Client: My target is a winged helix-turn-helix domain-containing protein: MKRGRPAIRNLMHDTILSVLTETQVPLTVSNLARFASEKTGRVLSWNTAQKYVQELVEVNKVQPITLPHSKEPGKEGLTVYTLKK

My starting design is a 93-residue minibinder: MSIAKEFFKFLKKNKKLRKLQLEFAIEYLGGKKEAEEFMSEESLSKYPEEILKKQLNMYKELIEKSKFFSKEEVLGGIAENRVATYLYFKEQQ

Backbone model:
């Protein structure tokens, strides 16, 4: 583990929160990864973005919302994330 | 020109983005009729104008400046975000 690189995780946490604040709408992990990558100039993969978003959920800064899928109860809807009130 | 009309024109001129939005909307909104409503200028006029301005600017920037993702990935993400935004605000009504 590189010294001084907790800054990357902290940067991405802060960036995810900033994106959610600026957009004022809940976002999927895919969109958070894209917006955070563009904002930081560093690629954030989907897998890493999911990990960071879940960390923010665990500390109650972000909450998941599962949007309904229209036709089938067994099909998973889109999950979006918004700032915790 | 209203922000909803400006946004509608932006979405309409990109054929691949229109196709991706339709595909996502049919899947998540229930079918062709629901997808057509989602794609309409009228549905855009129902959002707060500040949300429309922010999203339009973000989408334009992503298309113009993305360096980490292909054009297809960027447009797919925009389509997904469009459908998710529609569902989110529809569920609040």

How does it sit?

Consultant: Binder helix 2 meets the target loop around His69 and Ser70. Helix 5 lies against target Val25 and Phe35, the following loop covers target Ser37 and Val43, and helix 6 runs past target Asn31, Thr28 and Pro68. All structures and outcomes here are computed predictions, not measurements.

Client: Each round builds on the best design so far, the template. What does p.Tyr28Asn + p.Asn81Leu do?

Consultant: Binder Tyr28 rests against target His69, Gly77 and Leu78, with a backbone hydrogen bond to Ser70, while binder Asn81 touches target Asn31. The pair is predicted to bind worse and is dropped. Leu81 adds contact with target Leu27, but Asn28 only grazes the loop. Losing the ring is a plausible cause, though this round cannot separate the mutations.

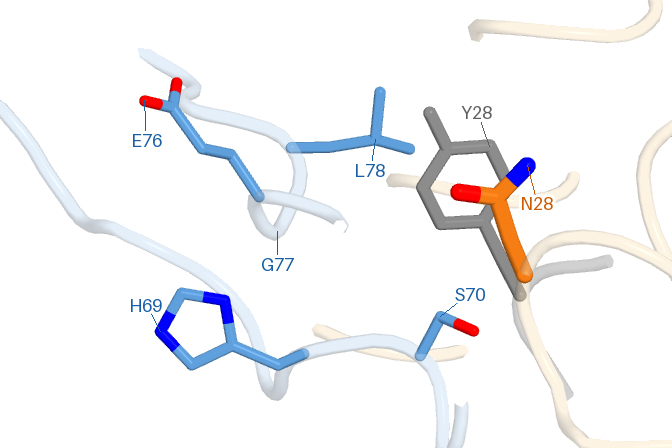
Binder p.Tyr28Asn near target His69, Ser70 and Leu78, with the old side chain gray, the new one orange and target residues blue. Here and below, any dashes link polar atoms that lie close in one sampled model; the text goes by what most predictions agree on, which may be fewer bonds.

Client: What about p.Gly76Phe?

Consultant: Binder Gly76, in helix 6, has no stable target contact. The design ranks about the same, so the template stays. The ring only brushes target Arg34, probably burying too little surface to matter.

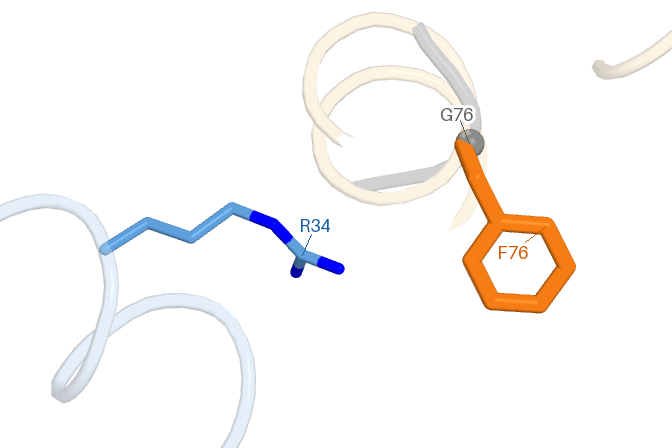
Binder p.Gly76Phe beside target Arg34.

Client: And p.Ile51Ser + p.Lys65Arg?

Consultant: Both lie in binder helix 5, where Ile51 leans on target Gln24 and Val25, and Lys65 skims target Glu38. Predicted binding is essentially unchanged, and neither is kept. Ser51 gives up most of that packing and Arg65 remains peripheral. New contacts elsewhere, including binder Gln55 against target Val25, may compensate.

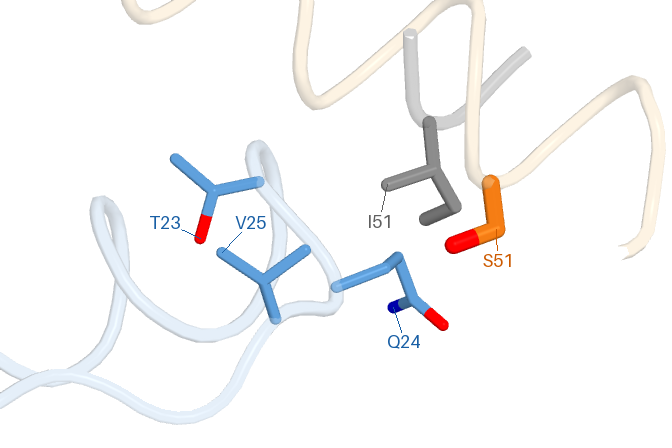
Binder p.Ile51Ser with target Thr23, Gln24 and Val25.

Client: How does p.Ile26Met + p.Glu91Val fare?

Consultant: Binder Ile26, in helix 2, makes no lasting contact, and Glu91, in helix 6, lies against target Pro68. The modelled interaction gets stronger, and this becomes the template. Val91 keeps the proline contact, while Met26 just reaches target Lys71. A nonpolar valine may suit the proline ring better than a carboxylate does, but neither mutation can be credited alone.

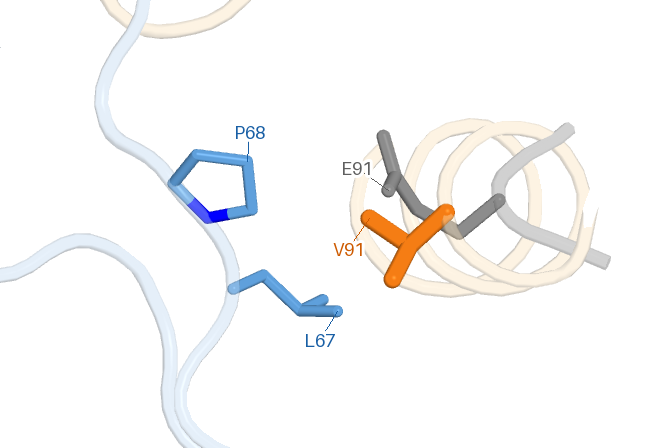
Binder p.Glu91Val next to target Leu67 and Pro68.

Client: What happens with p.Gly77Ala?

Consultant: The backbone of binder Gly77, in helix 6, hydrogen-bonds to target Asn31. The ranking hardly moves, so glycine stays. Alanine preserves that bond. The binder gains contacts around target Glu38 and loses others at Ser70 and Arg34, perhaps an even trade.

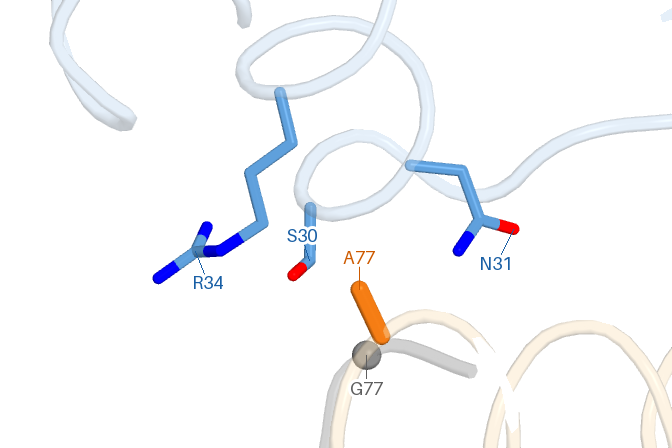
Binder p.Gly77Ala among target Ser30, Asn31 and Arg34.

Client: And p.Met58Glu?

Consultant: Binder Met58, in helix 5, sits against target Thr23 and Phe35. The modelled interface improves, and Glu58 joins the template. It still touches Phe35, while binder Ser66 and Phe68 pick up target Glu38, and binder Glu27 adds a backbone hydrogen bond to target His69. The glutamate's own contacts don't explain the gain; a small shift in how the binder sits might.

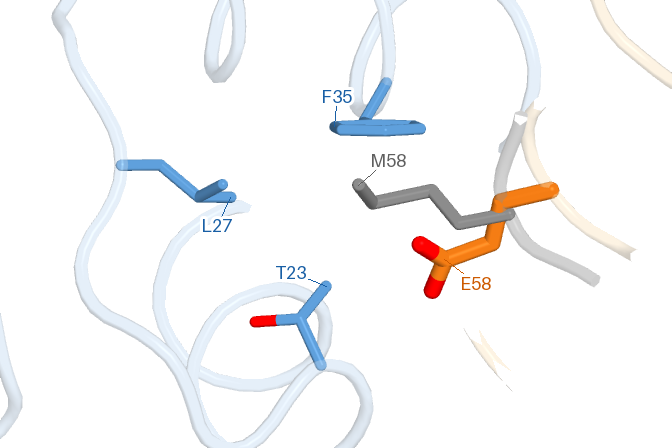
Binder p.Met58Glu with target Thr23, Leu27 and Phe35.

Client: What does p.Leu62Met do?

Consultant: Binder Leu62, one helical turn along, also contacts target Phe35. The design ranks level with the template and is not adopted. Methionine reaches target Arg34 as well, but the cost of ordering a more flexible side chain may cancel any benefit.

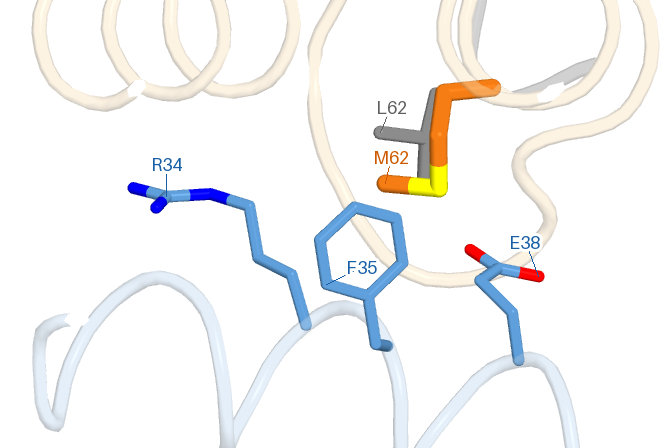
Binder p.Leu62Met near target Arg34, Phe35 and Glu38.

Client: How about p.Glu36Lys?

Consultant: Binder Glu36, in helix 3, has no persistent contact with the target. Predicted binding stays much the same, and the template stands. Lysine finds no partner either, so the charge reversal is probably too remote to matter.

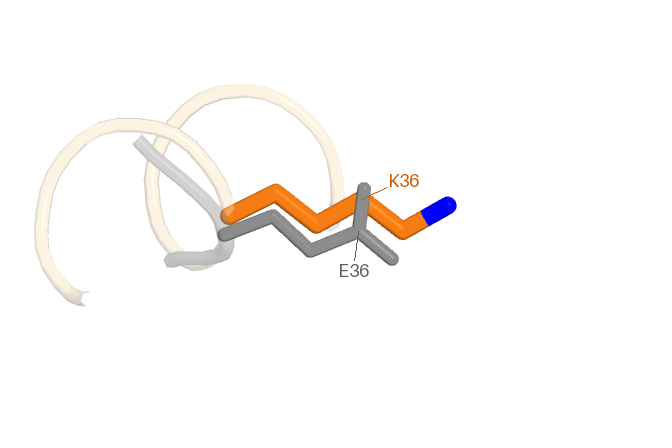
Binder p.Glu36Lys, with no target residue close enough to draw.

Client: And p.Tyr28Val?

Consultant: Binder Tyr28 still lies across target His69, Gly77 and Leu78, its backbone bonded to Ser70. The modelled interaction gets weaker, so tyrosine stays. Valine retains a backbone bond to Ser70 but loses the packing, and binder Glu27 loses its hydrogen bonds to target His69. Together with the earlier asparagine, this suggests that small side chains, polar or not, cannot cover the loop as the ring does.

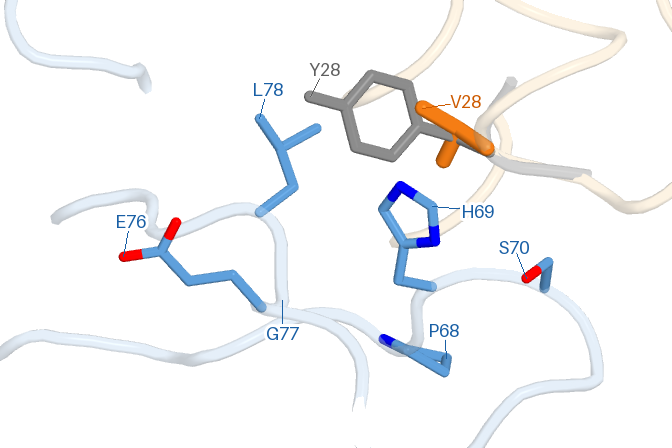
Binder p.Tyr28Val by target His69, Ser70, Gly77 and Leu78.

Client: What comes of p.Glu80Asp?

Consultant: Binder Glu80, in helix 6, hydrogen-bonds to target Thr28 and Asn31 and nestles against Thr28 and Leu78. The mutant is predicted to bind far worse and is discarded. Asp80 holds only the Thr28 bond, and binder Gly77 loses its bond to target Asn31. Since the charge is unchanged, the likely problem is reach: aspartate is one methylene shorter.

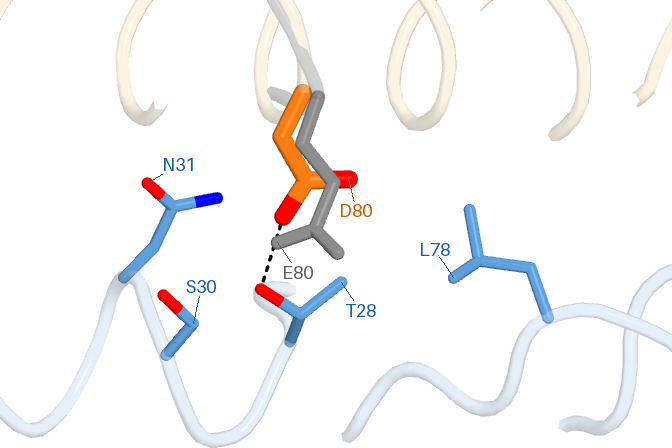
Binder p.Glu80Asp with target Thr28, Ser30, Asn31 and Leu78.

Client: What about p.Phe68Lys?

Consultant: Binder Phe68, in the loop after helix 5, spreads over target Ser37, Glu38, Gly41, Arg42 and Val43. The design ranks lower, and phenylalanine remains. Lysine hydrogen-bonds to the backbone of target Gly41 but packs only against Gly41 and Val43, and binder Glu58 slips off target Phe35. The new bond apparently cannot replace the ring's broad coverage.

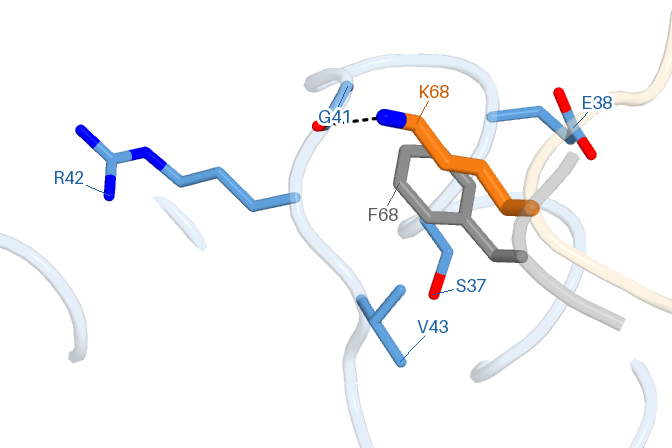
Binder p.Phe68Lys near target Ser37, Glu38, Gly41, Arg42 and Val43.

Client: How does p.Gly77Ala do on the present template?

Consultant: Binder Gly77 has the same backbone bond to target Asn31, now in a design carrying Glu58. Here the modelled interface deteriorates, so glycine is retained. Ala77 keeps the bond and touches target Arg34, while target Gln24 trades packing with binder Ile51 for a hydrogen bond with binder Lys54. These contacts don't clearly explain the decline, but a mutation that is neutral on one template need not be on another.

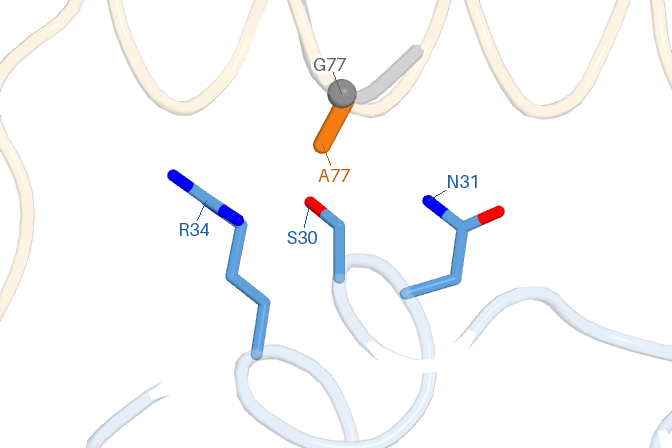
Binder p.Gly77Ala alongside target Ser30, Asn31 and Arg34.

Client: And p.Asn81Gln?

Consultant: In this template, binder Asn81 in helix 6 only grazes target Leu27 and Asn31. The mutant is predicted to bind better and becomes the template. Gln81 settles against both and hydrogen-bonds to the backbone of target Pro26 and Thr28, while binder Glu80 switches a hydrogen bond from target Asn31 to Ser30. The extra methylene probably brings the amide within easy reach of the backbone, allowing bonds that the earlier leucine cannot form.

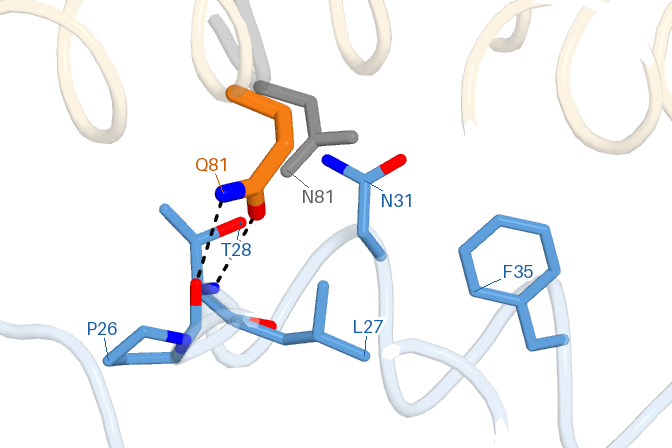
Binder p.Asn81Gln among target Pro26, Leu27, Thr28 and Asn31.

Client: What does p.Glu80Ala do?

Consultant: Binder Glu80 now hydrogen-bonds to target Thr28 and Ser30, and still packs against Thr28 and Leu78. The modelled interaction weakens, so glutamate stays. Alanine has only a faint contact with Leu78, and the backbone bonds from binder Met26 to target Lys71 and from binder Gly77 to target Asn31 disappear. The position seems to need both length and a polar tip.

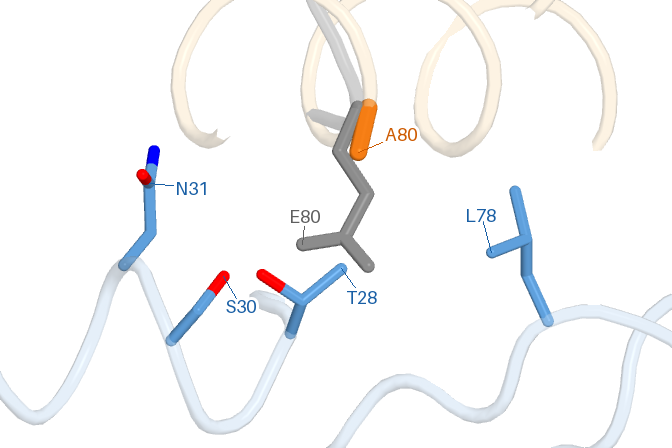
Binder p.Glu80Ala beside target Thr28, Ser30, Asn31 and Leu78.

Client: How about p.Leu29Arg?

Consultant: Binder Leu29, in helix 2, lightly brushes target Ser70. The design ranks lower and is set aside. Arginine makes the same marginal contact, and binder Leu62 loses its packing with target Arg34. Nothing in the local contacts accounts for the result.

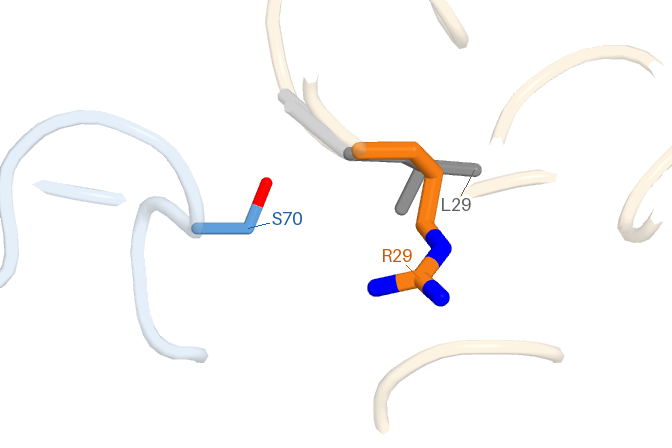
Binder p.Leu29Arg next to target Ser70.

Client: And p.Phe69Leu + p.Glu80Asn?

Consultant: Binder Phe69, a loop residue, rests on target Arg34 and Ser37, while binder Glu80 engages target Thr28, Ser30 and Leu78. The modelled interface deteriorates sharply, and neither mutation is kept. Leu69 retains only Arg34, Asn80 retains only Thr28, and binder Phe68 lets go of target Ser37, Glu38 and Arg42. Shortening residue 80 again is a likely contributor, and Phe69 may help position its neighbour, but their shares cannot be separated.

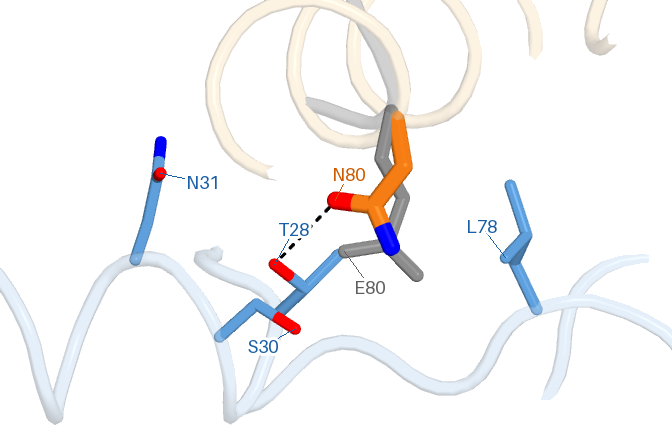
Binder p.Glu80Asn with target Thr28, Ser30, Asn31 and Leu78.

Client: Which design comes out best overall?

Consultant: The one carrying p.Ile26Met + p.Met58Glu + p.Asn81Gln + p.Glu91Val. It ranks far higher than the start, and its interface is predicted with confidence, though whether it really binds is unknown. Its sequence is: MSIAKEFFKFLKKNKKLRKLQLEFAMEYLGGKKEAEEFMSEESLSKYPEEILKKQLNEYKELIEKSKFFSKEEVLGGIAEQRVATYLYFKVQQ

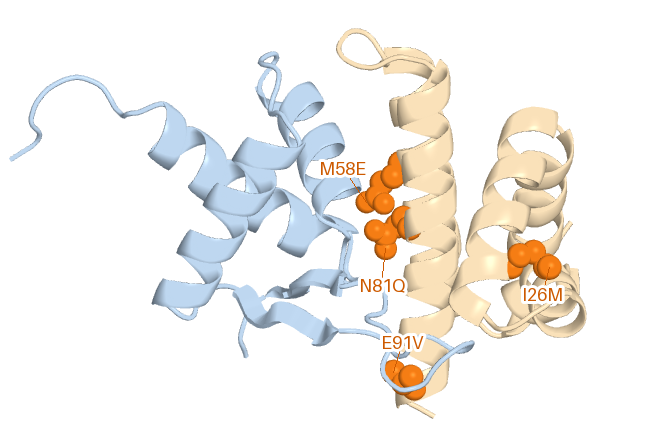
The whole final complex, with the target pale blue, the binder pale orange and the side chains that differ from the start as orange spheres.

Client: So what does this target want from a binder?

Consultant: The predictions favor long polar side chains in the middle of helix 6: glutamate at binder position 80, reaching target Thr28, Ser30 and Leu78, and glutamine at 81, bonding to the target backbone at Pro26 and Thr28. On either side they favor aromatic rings, with binder Tyr28 over target His69, Gly77 and Leu78, and binder Phe68 over the stretch from target Ser37 to Val43, possibly supported by binder Phe69. They also prefer binder Glu58 to methionine beside target Phe35, for unclear reasons, and binder Met26 with Val91, which are assessed only as a pair.

They argue against shortening binder residue 80, even with its charge preserved, and against giving up the rings at 28 or 68. Arginine at 29 is disfavored, and glycine is the safer choice at 77. Adding bulk at 76, swapping in methionine at 62 or reversing the charge at 36 brings no predicted benefit.